# Side-chain replacements in a nanobody against AhpD

The target is the bacterial alkyl hydroperoxide reductase AhpD.

Target sequence: MGNSPAALNAYLAMSGALAEGDLKPADREAVYLAVSVGNGCQYCVSAHTVIAKKAGLLEEETLAVRRFESPDAKRAALLEFVRKVIAAKGFVADAEIEAVRTAGYSSGQIAEAVGYIGLATFSNLFNHVNDTELDFPAAKELES

Starting nanobody, numbered sequentially rather than by an antibody scheme: EVQLVESGGGLVQAGGSLRLSCVASGITFLSFLMAWYRQPPGNERDWVATIMGRFTFYADSVKGRFTVSRDNAKNTLYLQMNSLEPEDTATYYCWDHELPIWGQGTLVTVSS

Predicted starting complex, target first:
């Protein structure tokens, strides 16, 4: 069965466009990691924990981000916004948007954060769709 | 340090087969989107195949002859190359889109 090039091209185009944006790499990965936990993609959580550390998050912060928290007050506000967007399916109040702006994120960065919710969800659901036979328990870790 | 290490290249006659491996080390997983590229001598790096989740995509020049697959338990991406032609001669590279990182490459030479 032929695979859809449109699906591949859509992921690549969205990923590439967001990568050129103003949201900093550490914030991008914090959003991605938090969304992946929320969507129950344990494989994605493991992958994005590594990527988040590469983007500058300390191990302790990657654990906090999984709960939509951060020791960085600015990032914590971003993650609270993301949590509310997911929970309300985007139906957030103006005050919630203003809280993120007051924390120091531009309107463009807020739009990009919503974009990263979408990008992460794409990969999370794509993995779920074909993951039933290769799903590994969350407890599997790099221990040797 | 996360690394991608390709292996399985070598000299093979036209019509033959090879299986390339790309092992991810320093991590316990393969990323959502990984790909194989190849660089023929004196040319630019060309896309060969992509695996996104478990869905596979191929360049027209290799469709029907090459198969990309993954074994998450072994942290290994594979490229099965059948019905090889001299035009398939190249250094083959593994690419992880999500990190992003390239492997160092493995040379495939297809003799006529």
């Amino acid at each position: 069965m032929g695979n859809s090039p449109a699906a591949l091209n859509a992921y690549l185009a969205m990923s590439g466009a967001l990568a050129e944006g103003d949201l900093k790499p550490a914030d991008r990965e914090a959003v991605y990691l938090a969304v992946s936990v929320g969507n129950g993609c344990q494989y994605c959580v493991s992958a994005h924990t590594v990527i988040a550390k590469k983007a500058g998050l300390l191990e302790e912060e990657t654990l906090a981000v999984r709960r939509f928290e951060s020791p960085d007050a600015k990032r914590a506000a971003l993650l609270e916004f993301v949590r509310k967007v997911i929970a309300a399916k985007g139906f957030v109040a103006d005050a919630e948007i203003e809280a993120v702006r007051t924390a120091g994120y531009s309107s463009g960065q807020i739009a990009e954060a919503v974009g990263y919710i979408g990008l992460a969800t794409f990969s999370n659901l794509f993995n779920h769709v074909n993951d039933t036979e290769l799903d590994f328990p969350a407890a599997k870790e790099l221990e040797s | 340090e996360v690394q991608l290490v390709e292996s399985g290249g070598g000299l093979v006659q036209a019509g033959g087969s090879l299986r390339l491996s790309c092992v991810a080390s320093g991590i316990t997983f393969l990323s959502f989107l990984m790909a194989w590229y190849r660089q023929p001598p004196g040319n630019e790096r060309d896309w060969v195949a992509t695996i996104m989740g478990r869905f596979t995509f191929y360049a027209d020049s290799v469709k029907g002859r090459f198969t990309v697959s993954r074994d998450n338990a072994k942290n290994t991406l594979y490229l099965q190359m059948n019905s090889l032609e001299p035009e398939d001669t190249a250094t083959y590279y593994c690419w992880d889109h999500e990190l992003p990182i390239w492997g160092q490459g493995t040379l495939v030479t297809v003799s006529s």

All structures and binding effects here are computed; none of these binders has been made or tested.

## 1. G53K and F57W

The starting nanobody is the first template, the design against which a variant is judged. In its CDR2 loop, G53 grazes the target's N127 and N130, while F57 rests on N3, S4, P5 and L8 near the target's N-terminus. What happens when both are enlarged, through G53K and F57W?

The variant ranks worse, and the template stays. The model cannot place it confidently on the target. Either larger side chain might crowd the interface, but their effects cannot be separated.

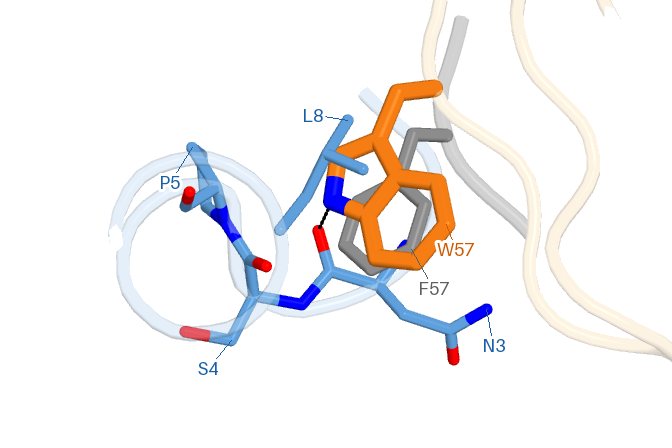
F57W beside the target's N3, S4, P5 and L8, with the old side chain gray, the new one orange and target residues blue. Throughout, dashed lines are the polar contacts of just the one model drawn; the text follows the consensus of the predictions, so the two can differ.

## 2. F29I

The binder's F29, in CDR1, lies against Y43, S46, A47 and V50 on a target helix. How does F29I, which trades the ring for a branched chain, compare?

Predicted binding is about the same, so F29 remains. Isoleucine touches only the target's Y43 and S46, suggesting that the ring's wider reach adds little.

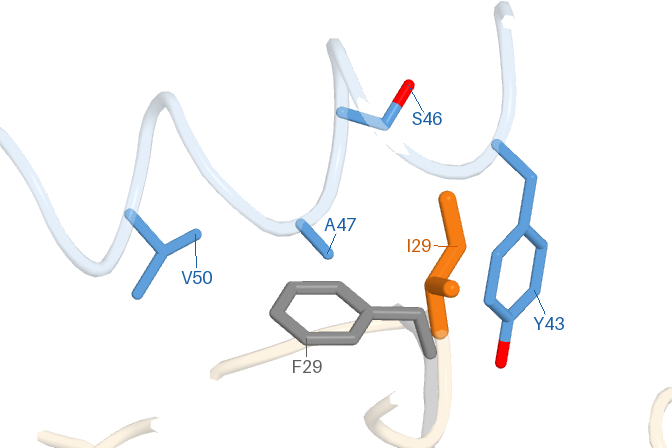
F29I with the target's Y43, S46, A47 and V50.

## 3. F57Y

F57Y adds a hydroxyl to the binder ring that covers the target's N3, S4, P5 and L8. What does that addition do?

The calculation disfavors it, and the template is kept. No reliable pose emerges. The hydroxyl may lack room or a hydrogen-bond partner, though there are no contacts to confirm this.

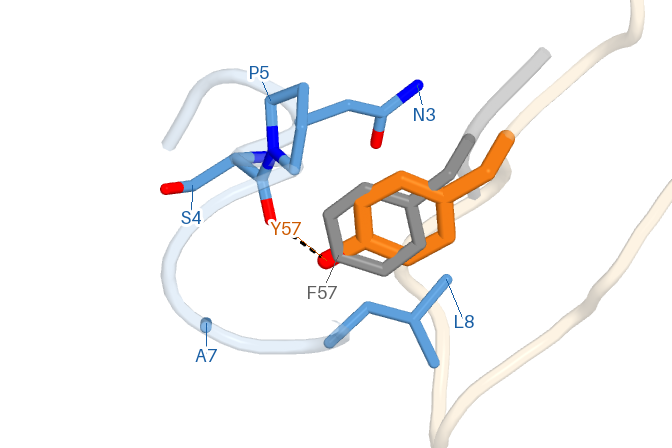
F57Y with the target's N3, S4, P5, A7 and L8.

## 4. T50Y and G53S

In CDR2, T50 touches the target's L8, and G53 only brushes its N127 and N130. How does the binder fare with T50Y and G53S together?

The modelled interface improves, and this variant becomes the template. Y50 spans the target's L8 and L12, S53 hydrogen-bonds to its N127, and the binder's T56 gains a backbone-to-backbone hydrogen bond with N3. Broader cover of the leucines and a new polar contact could both help; neither replacement can be credited alone.

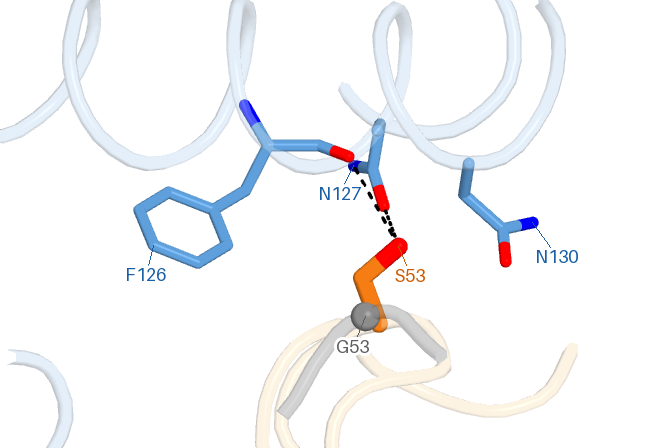
G53S with the target's F126, N127 and N130.

## 5. F57A

The binder's F57 still sits on the target's N3, S4, P5 and L8. What follows when F57A cuts it back to a methyl group?

This variant is less likely to bind, by the model, and is dropped. Its placement on the target is uncertain. Alanine probably leaves too much of the patch uncovered. Since tyrosine also fell short, the site seems sensitive to both size and polarity.

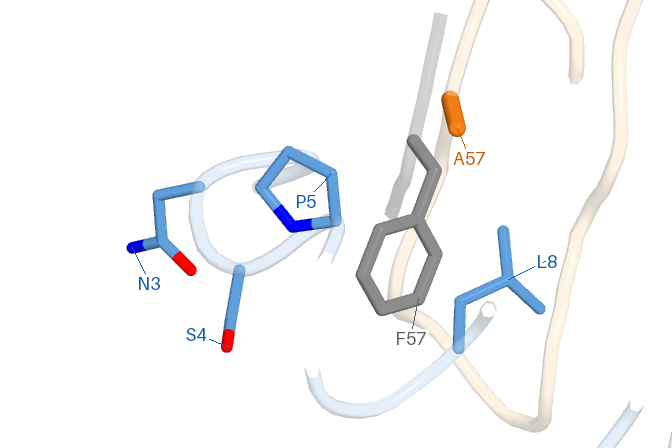
F57A with the target's N3, S4, P5 and L8.

## 6. F29W and F57L

In the current template, F29 contacts the target's A47 and V50, and F57 its N3, S4, P5 and L8. What is the combined effect of F29W and F57L?

Predicted binding is weaker, leaving the template in place. W29 extends to the target's Y43 and S46, but L57 retains only P5 and L8. Other contacts shift, with the binder's F32, L33 and R54 losing the target's F122, L8 and N130, respectively. Poorer packing at 57 would fit the earlier variants, but the bulky tryptophan may also be responsible.

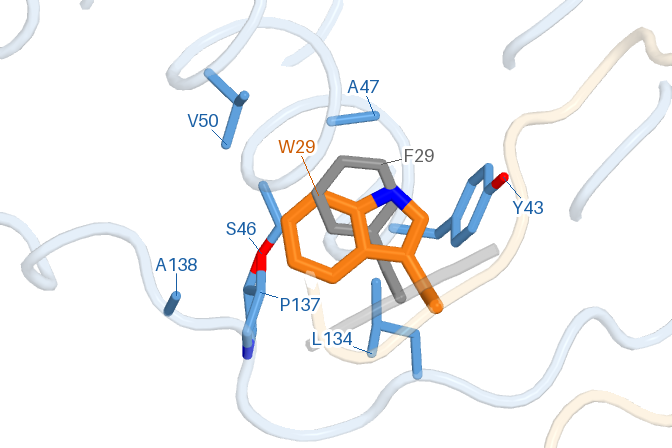
F29W with nearby target residues, including Y43, S46, A47 and V50.

## 7. M52P

M52, in CDR2, nestles among the target's A7, L8, Y11, F122 and F126. How does the model respond to M52P?

The variant ranks far worse, so methionine stays. The model finds no convincing pose. Proline probably cannot reach into this hydrophobic pocket as flexible methionine does, and its constrained backbone may distort the loop.

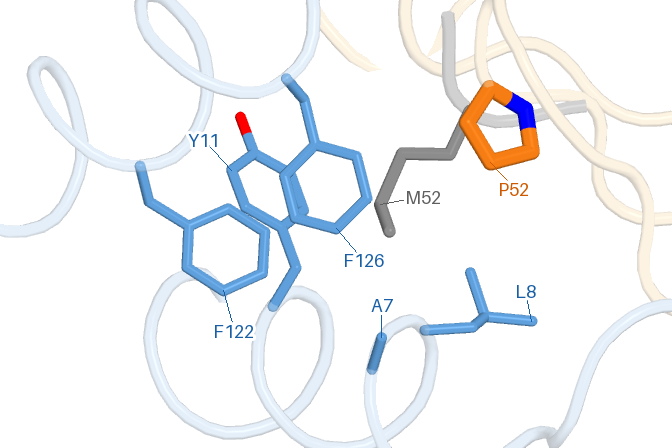
M52P laid onto the earlier design's pose, with the target's A7, L8, Y11, F122 and F126.

## 8. R54K

The binder's R54, in CDR2, leans on the target's N130. R54K keeps the positive charge on a smaller end group. Does it matter?

The ranking hardly moves, and arginine is retained. Lysine makes only a glancing contact with N130, which suggests that this side chain contributes little.

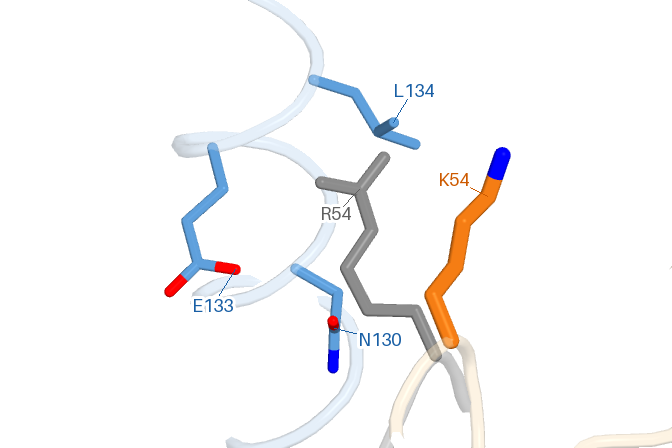
R54K with the target's N130, E133 and L134.

## 9. Y50F

The binder's Y50 covers the target's L8 and L12. What happens when Y50F removes its hydroxyl?

The calculation has no clear preference, and Y50 stays. Phenylalanine covers the same leucines, while the binder's S53 picks up a hydrogen bond to the target's N130. The ring appears to supply the packing, with the hydroxyl dispensable.

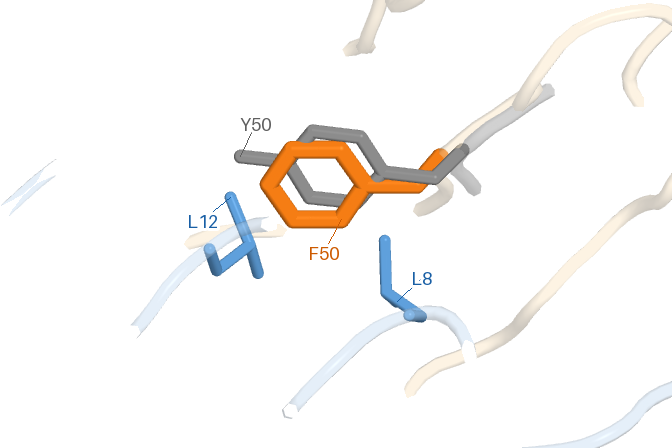
Y50F with the target's L8 and L12.

## 10. Y58T

Y58, at the end of CDR2, rests against the target's G2. How does the much smaller side chain of Y58T compare?

The variant is about as likely to bind, by the model, and the template is unchanged. Threonine just skims the target's N3. Contact between this position and the probably flexible N-terminus seems to be worth little.

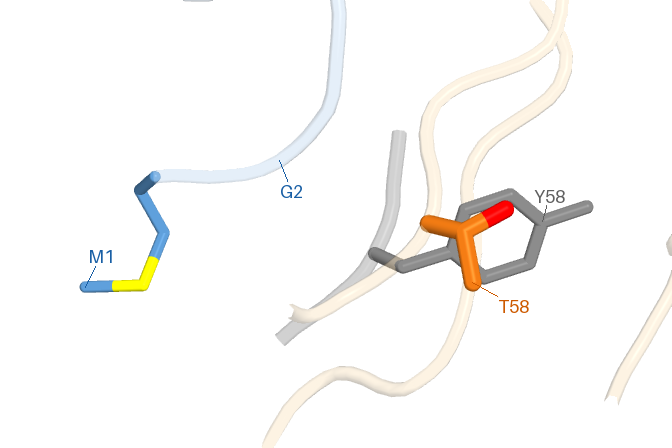
Y58T with the target's M1 and G2.

## 11. E98D

In CDR3, E98 both packs against and hydrogen-bonds to the target's Y11. What comes of shortening this acid with E98D?

Predicted binding stays roughly level, and E98 is kept. Aspartate loses the hydrogen bond and only grazes the target's Y11 and I51. Among other shifts, the binder's H97 leaves L12 and hydrogen-bonds to S15, and its N72 meets Y43. These gains may offset the losses, or the original bond may matter little.

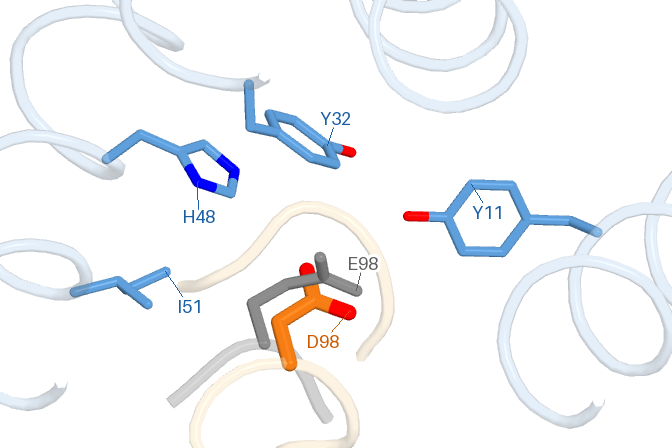
E98D with the target's Y11, Y32, H48 and I51.

## 12. F32H

F32, in CDR1, is surrounded by the target's Y11, F122, S123, F126 and N127. F32H substitutes a smaller, polar ring. How does it fare?

The calculation strongly disfavors it, and phenylalanine remains. No pose is predicted with confidence. A plausible reason is that histidine fills this largely aromatic pocket less well and buries polar nitrogens without suitable partners.

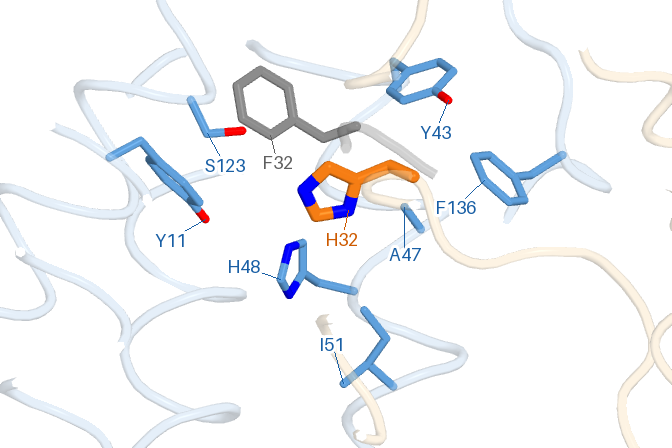
F32H with nearby target residues, including Y11, Y43, H48 and S123.

## 13. F29V

The binder's F29 touches the target's A47 and V50. What is the effect of the short, branched side chain introduced by F29V?

The variant ranks better and takes over as the template. V29 packs against the target's Y43, S46 and A47, and the binder's T28 gains a hydrogen bond to the S46 backbone. Contacts at the target's N-terminus also rearrange. A compact residue may let CDR1 settle against the helix. Isoleucine gave no gain, perhaps because it is slightly larger, though it was tried in an earlier template.

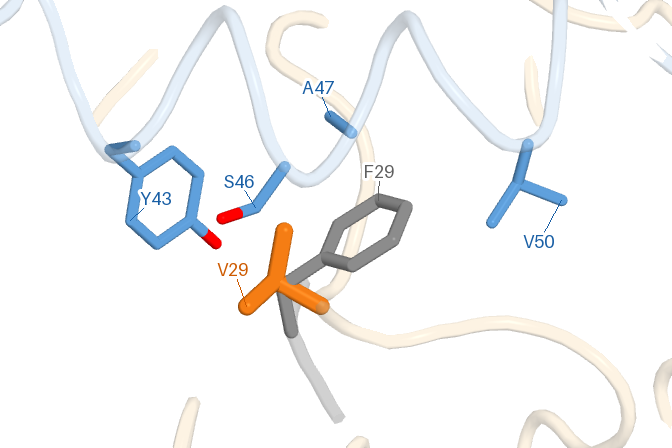
F29V with the target's Y43, S46, A47 and V50.

## 14. R54K

With V29 in place, the binder's R54 contacts the target's L134 as well as N130. How does R54K compare in this setting?

Again the calculation finds little difference, and R54 stays. Lysine keeps the N130 contact but not the one with L134, so arginine's extra reach appears unimportant.

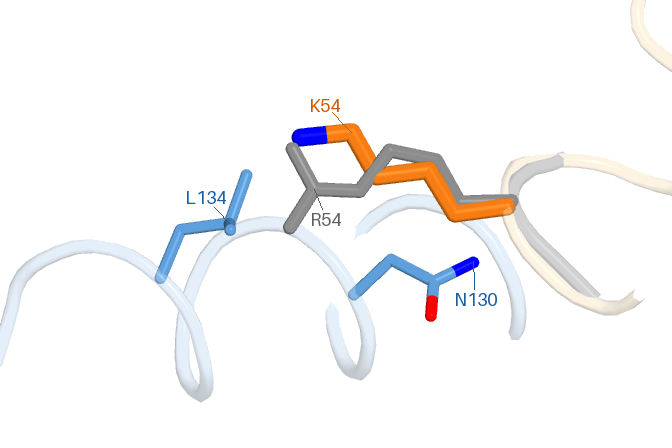
R54K with the target's N130 and L134.

## 15. L33R

L33, in CDR1, packs against L8, Y11 and L12 on one face of a target helix. What does the long, charged side chain of L33R do here?

Predicted binding is much weaker, and the replacement is discarded. The model cannot settle on a pose. Arginine probably forces a charge and extra bulk into a hydrophobic contact that leucine fits well.

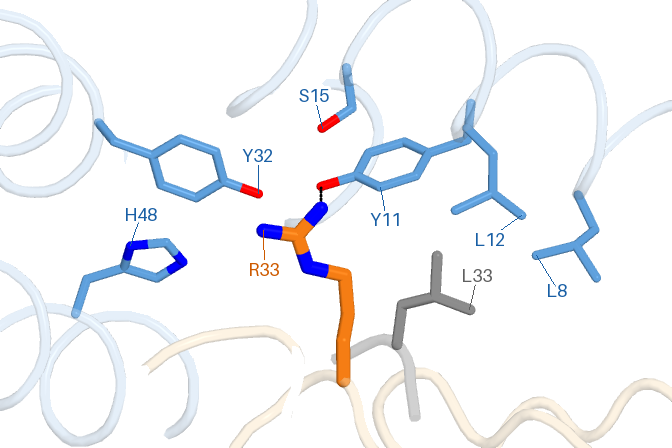
L33R with nearby target residues, including L8, Y11, L12 and S15.

## 16. F55N

F55, in CDR2, touches the target's M1, F126 and N130. What happens when F55N exchanges its ring for a small amide?

The variant is more likely to bind, by the model, and becomes the template. N55 gives up the target's M1, keeps F126, packs against N3 and hydrogen-bonds to N130. This partly polar edge of the site seems to suit an amide, which can pair with the target's asparagine as a phenyl ring cannot.

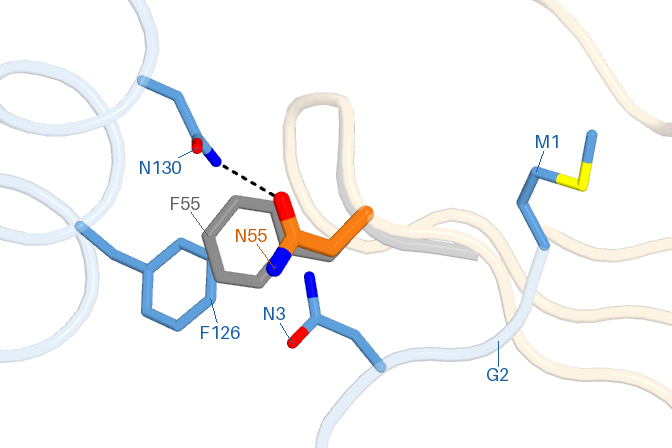
F55N with the target's M1, G2, N3, F126 and N130.

## 17. S31F

The binder's S31, in CDR1, makes only light contact with the target's I51. How does placing a ring there through S31F turn out?

The modelled interface deteriorates, so serine is kept. F31 packs against the target's A47, V50 and I51, and the backbones of F31 and F32 hydrogen-bond to its Y43. However, the binder's T28 and V29 lose their contacts with S46, and its framework residue R70 loses a hydrogen bond to Y43. The ring may gain its contacts by pushing the loop out of a better position.

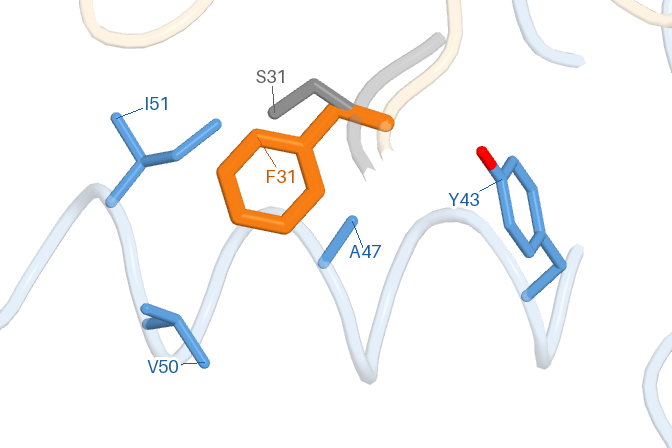
S31F with the target's Y43, A47, V50 and I51.

## 18. L99M

L99, in CDR3, lies against the target's I51 and K54. What changes with the unbranched side chain of L99M?

The variant ranks about level with the template, which is retained. Methionine touches the same residues, and the binder's R54 adds a hydrogen bond to the backbone of the target's N130. Either hydrophobic chain seems adequate here.

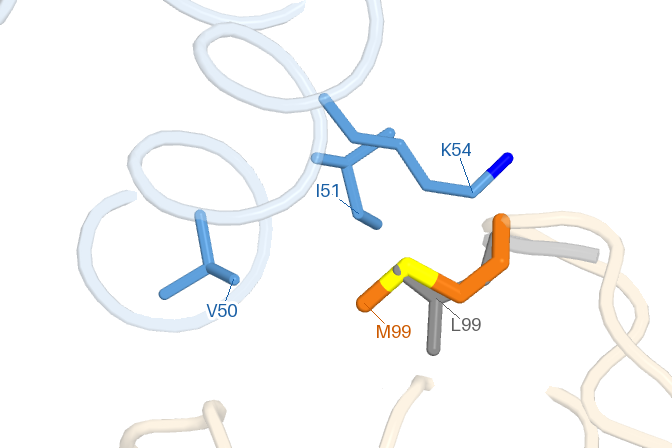
L99M with the target's V50, I51 and K54.

## What the predictions favor against AhpD

The best design is variant 16, carrying F29V, T50Y, G53S and F55N. It ranks far better than the starting nanobody, and its interface is predicted with confidence.

Final sequence: EVQLVESGGGLVQAGGSLRLSCVASGITVLSFLMAWYRQPPGNERDWVAYIMSRNTFYADSVKGRFTVSRDNAKNTLYLQMNSLEPEDTATYYCWDHELPIWGQGTLVTVSS

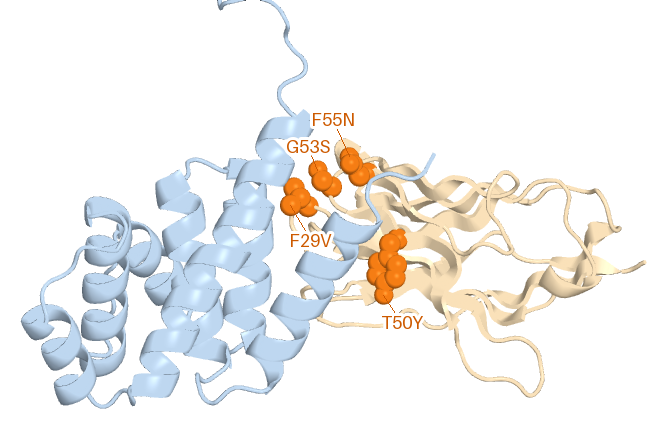
The whole final complex, with the target pale blue, the binder pale orange and side chains that differ from the start as orange spheres.

The predictions favor a hydrophobic core in which the binder's F32, L33 and M52 cover the target's L8, Y11, L12, F122 and F126. Beside them, phenylalanine at 57 is preferred to every alternative tried. At 50, tyrosine and phenylalanine serve about equally well against the target's leucines.

Around this core, smaller residues are favored. Binder positions 53 and 55 suit serine and asparagine, which hydrogen-bond to the target's N127 and N130, although S53 was introduced only together with Y50. Against the target helix bearing Y43, S46 and A47, the model prefers valine at 29 and serine over phenylalanine at 31. Binder positions 54, 58, 98 and 99 tolerate the replacements tried.

The changes to avoid, by these predictions, are a polar ring at 32, arginine at 33, proline at 52, a smaller or hydroxylated side chain at 57, and added CDR1 bulk that gains contacts at its neighbors' expense.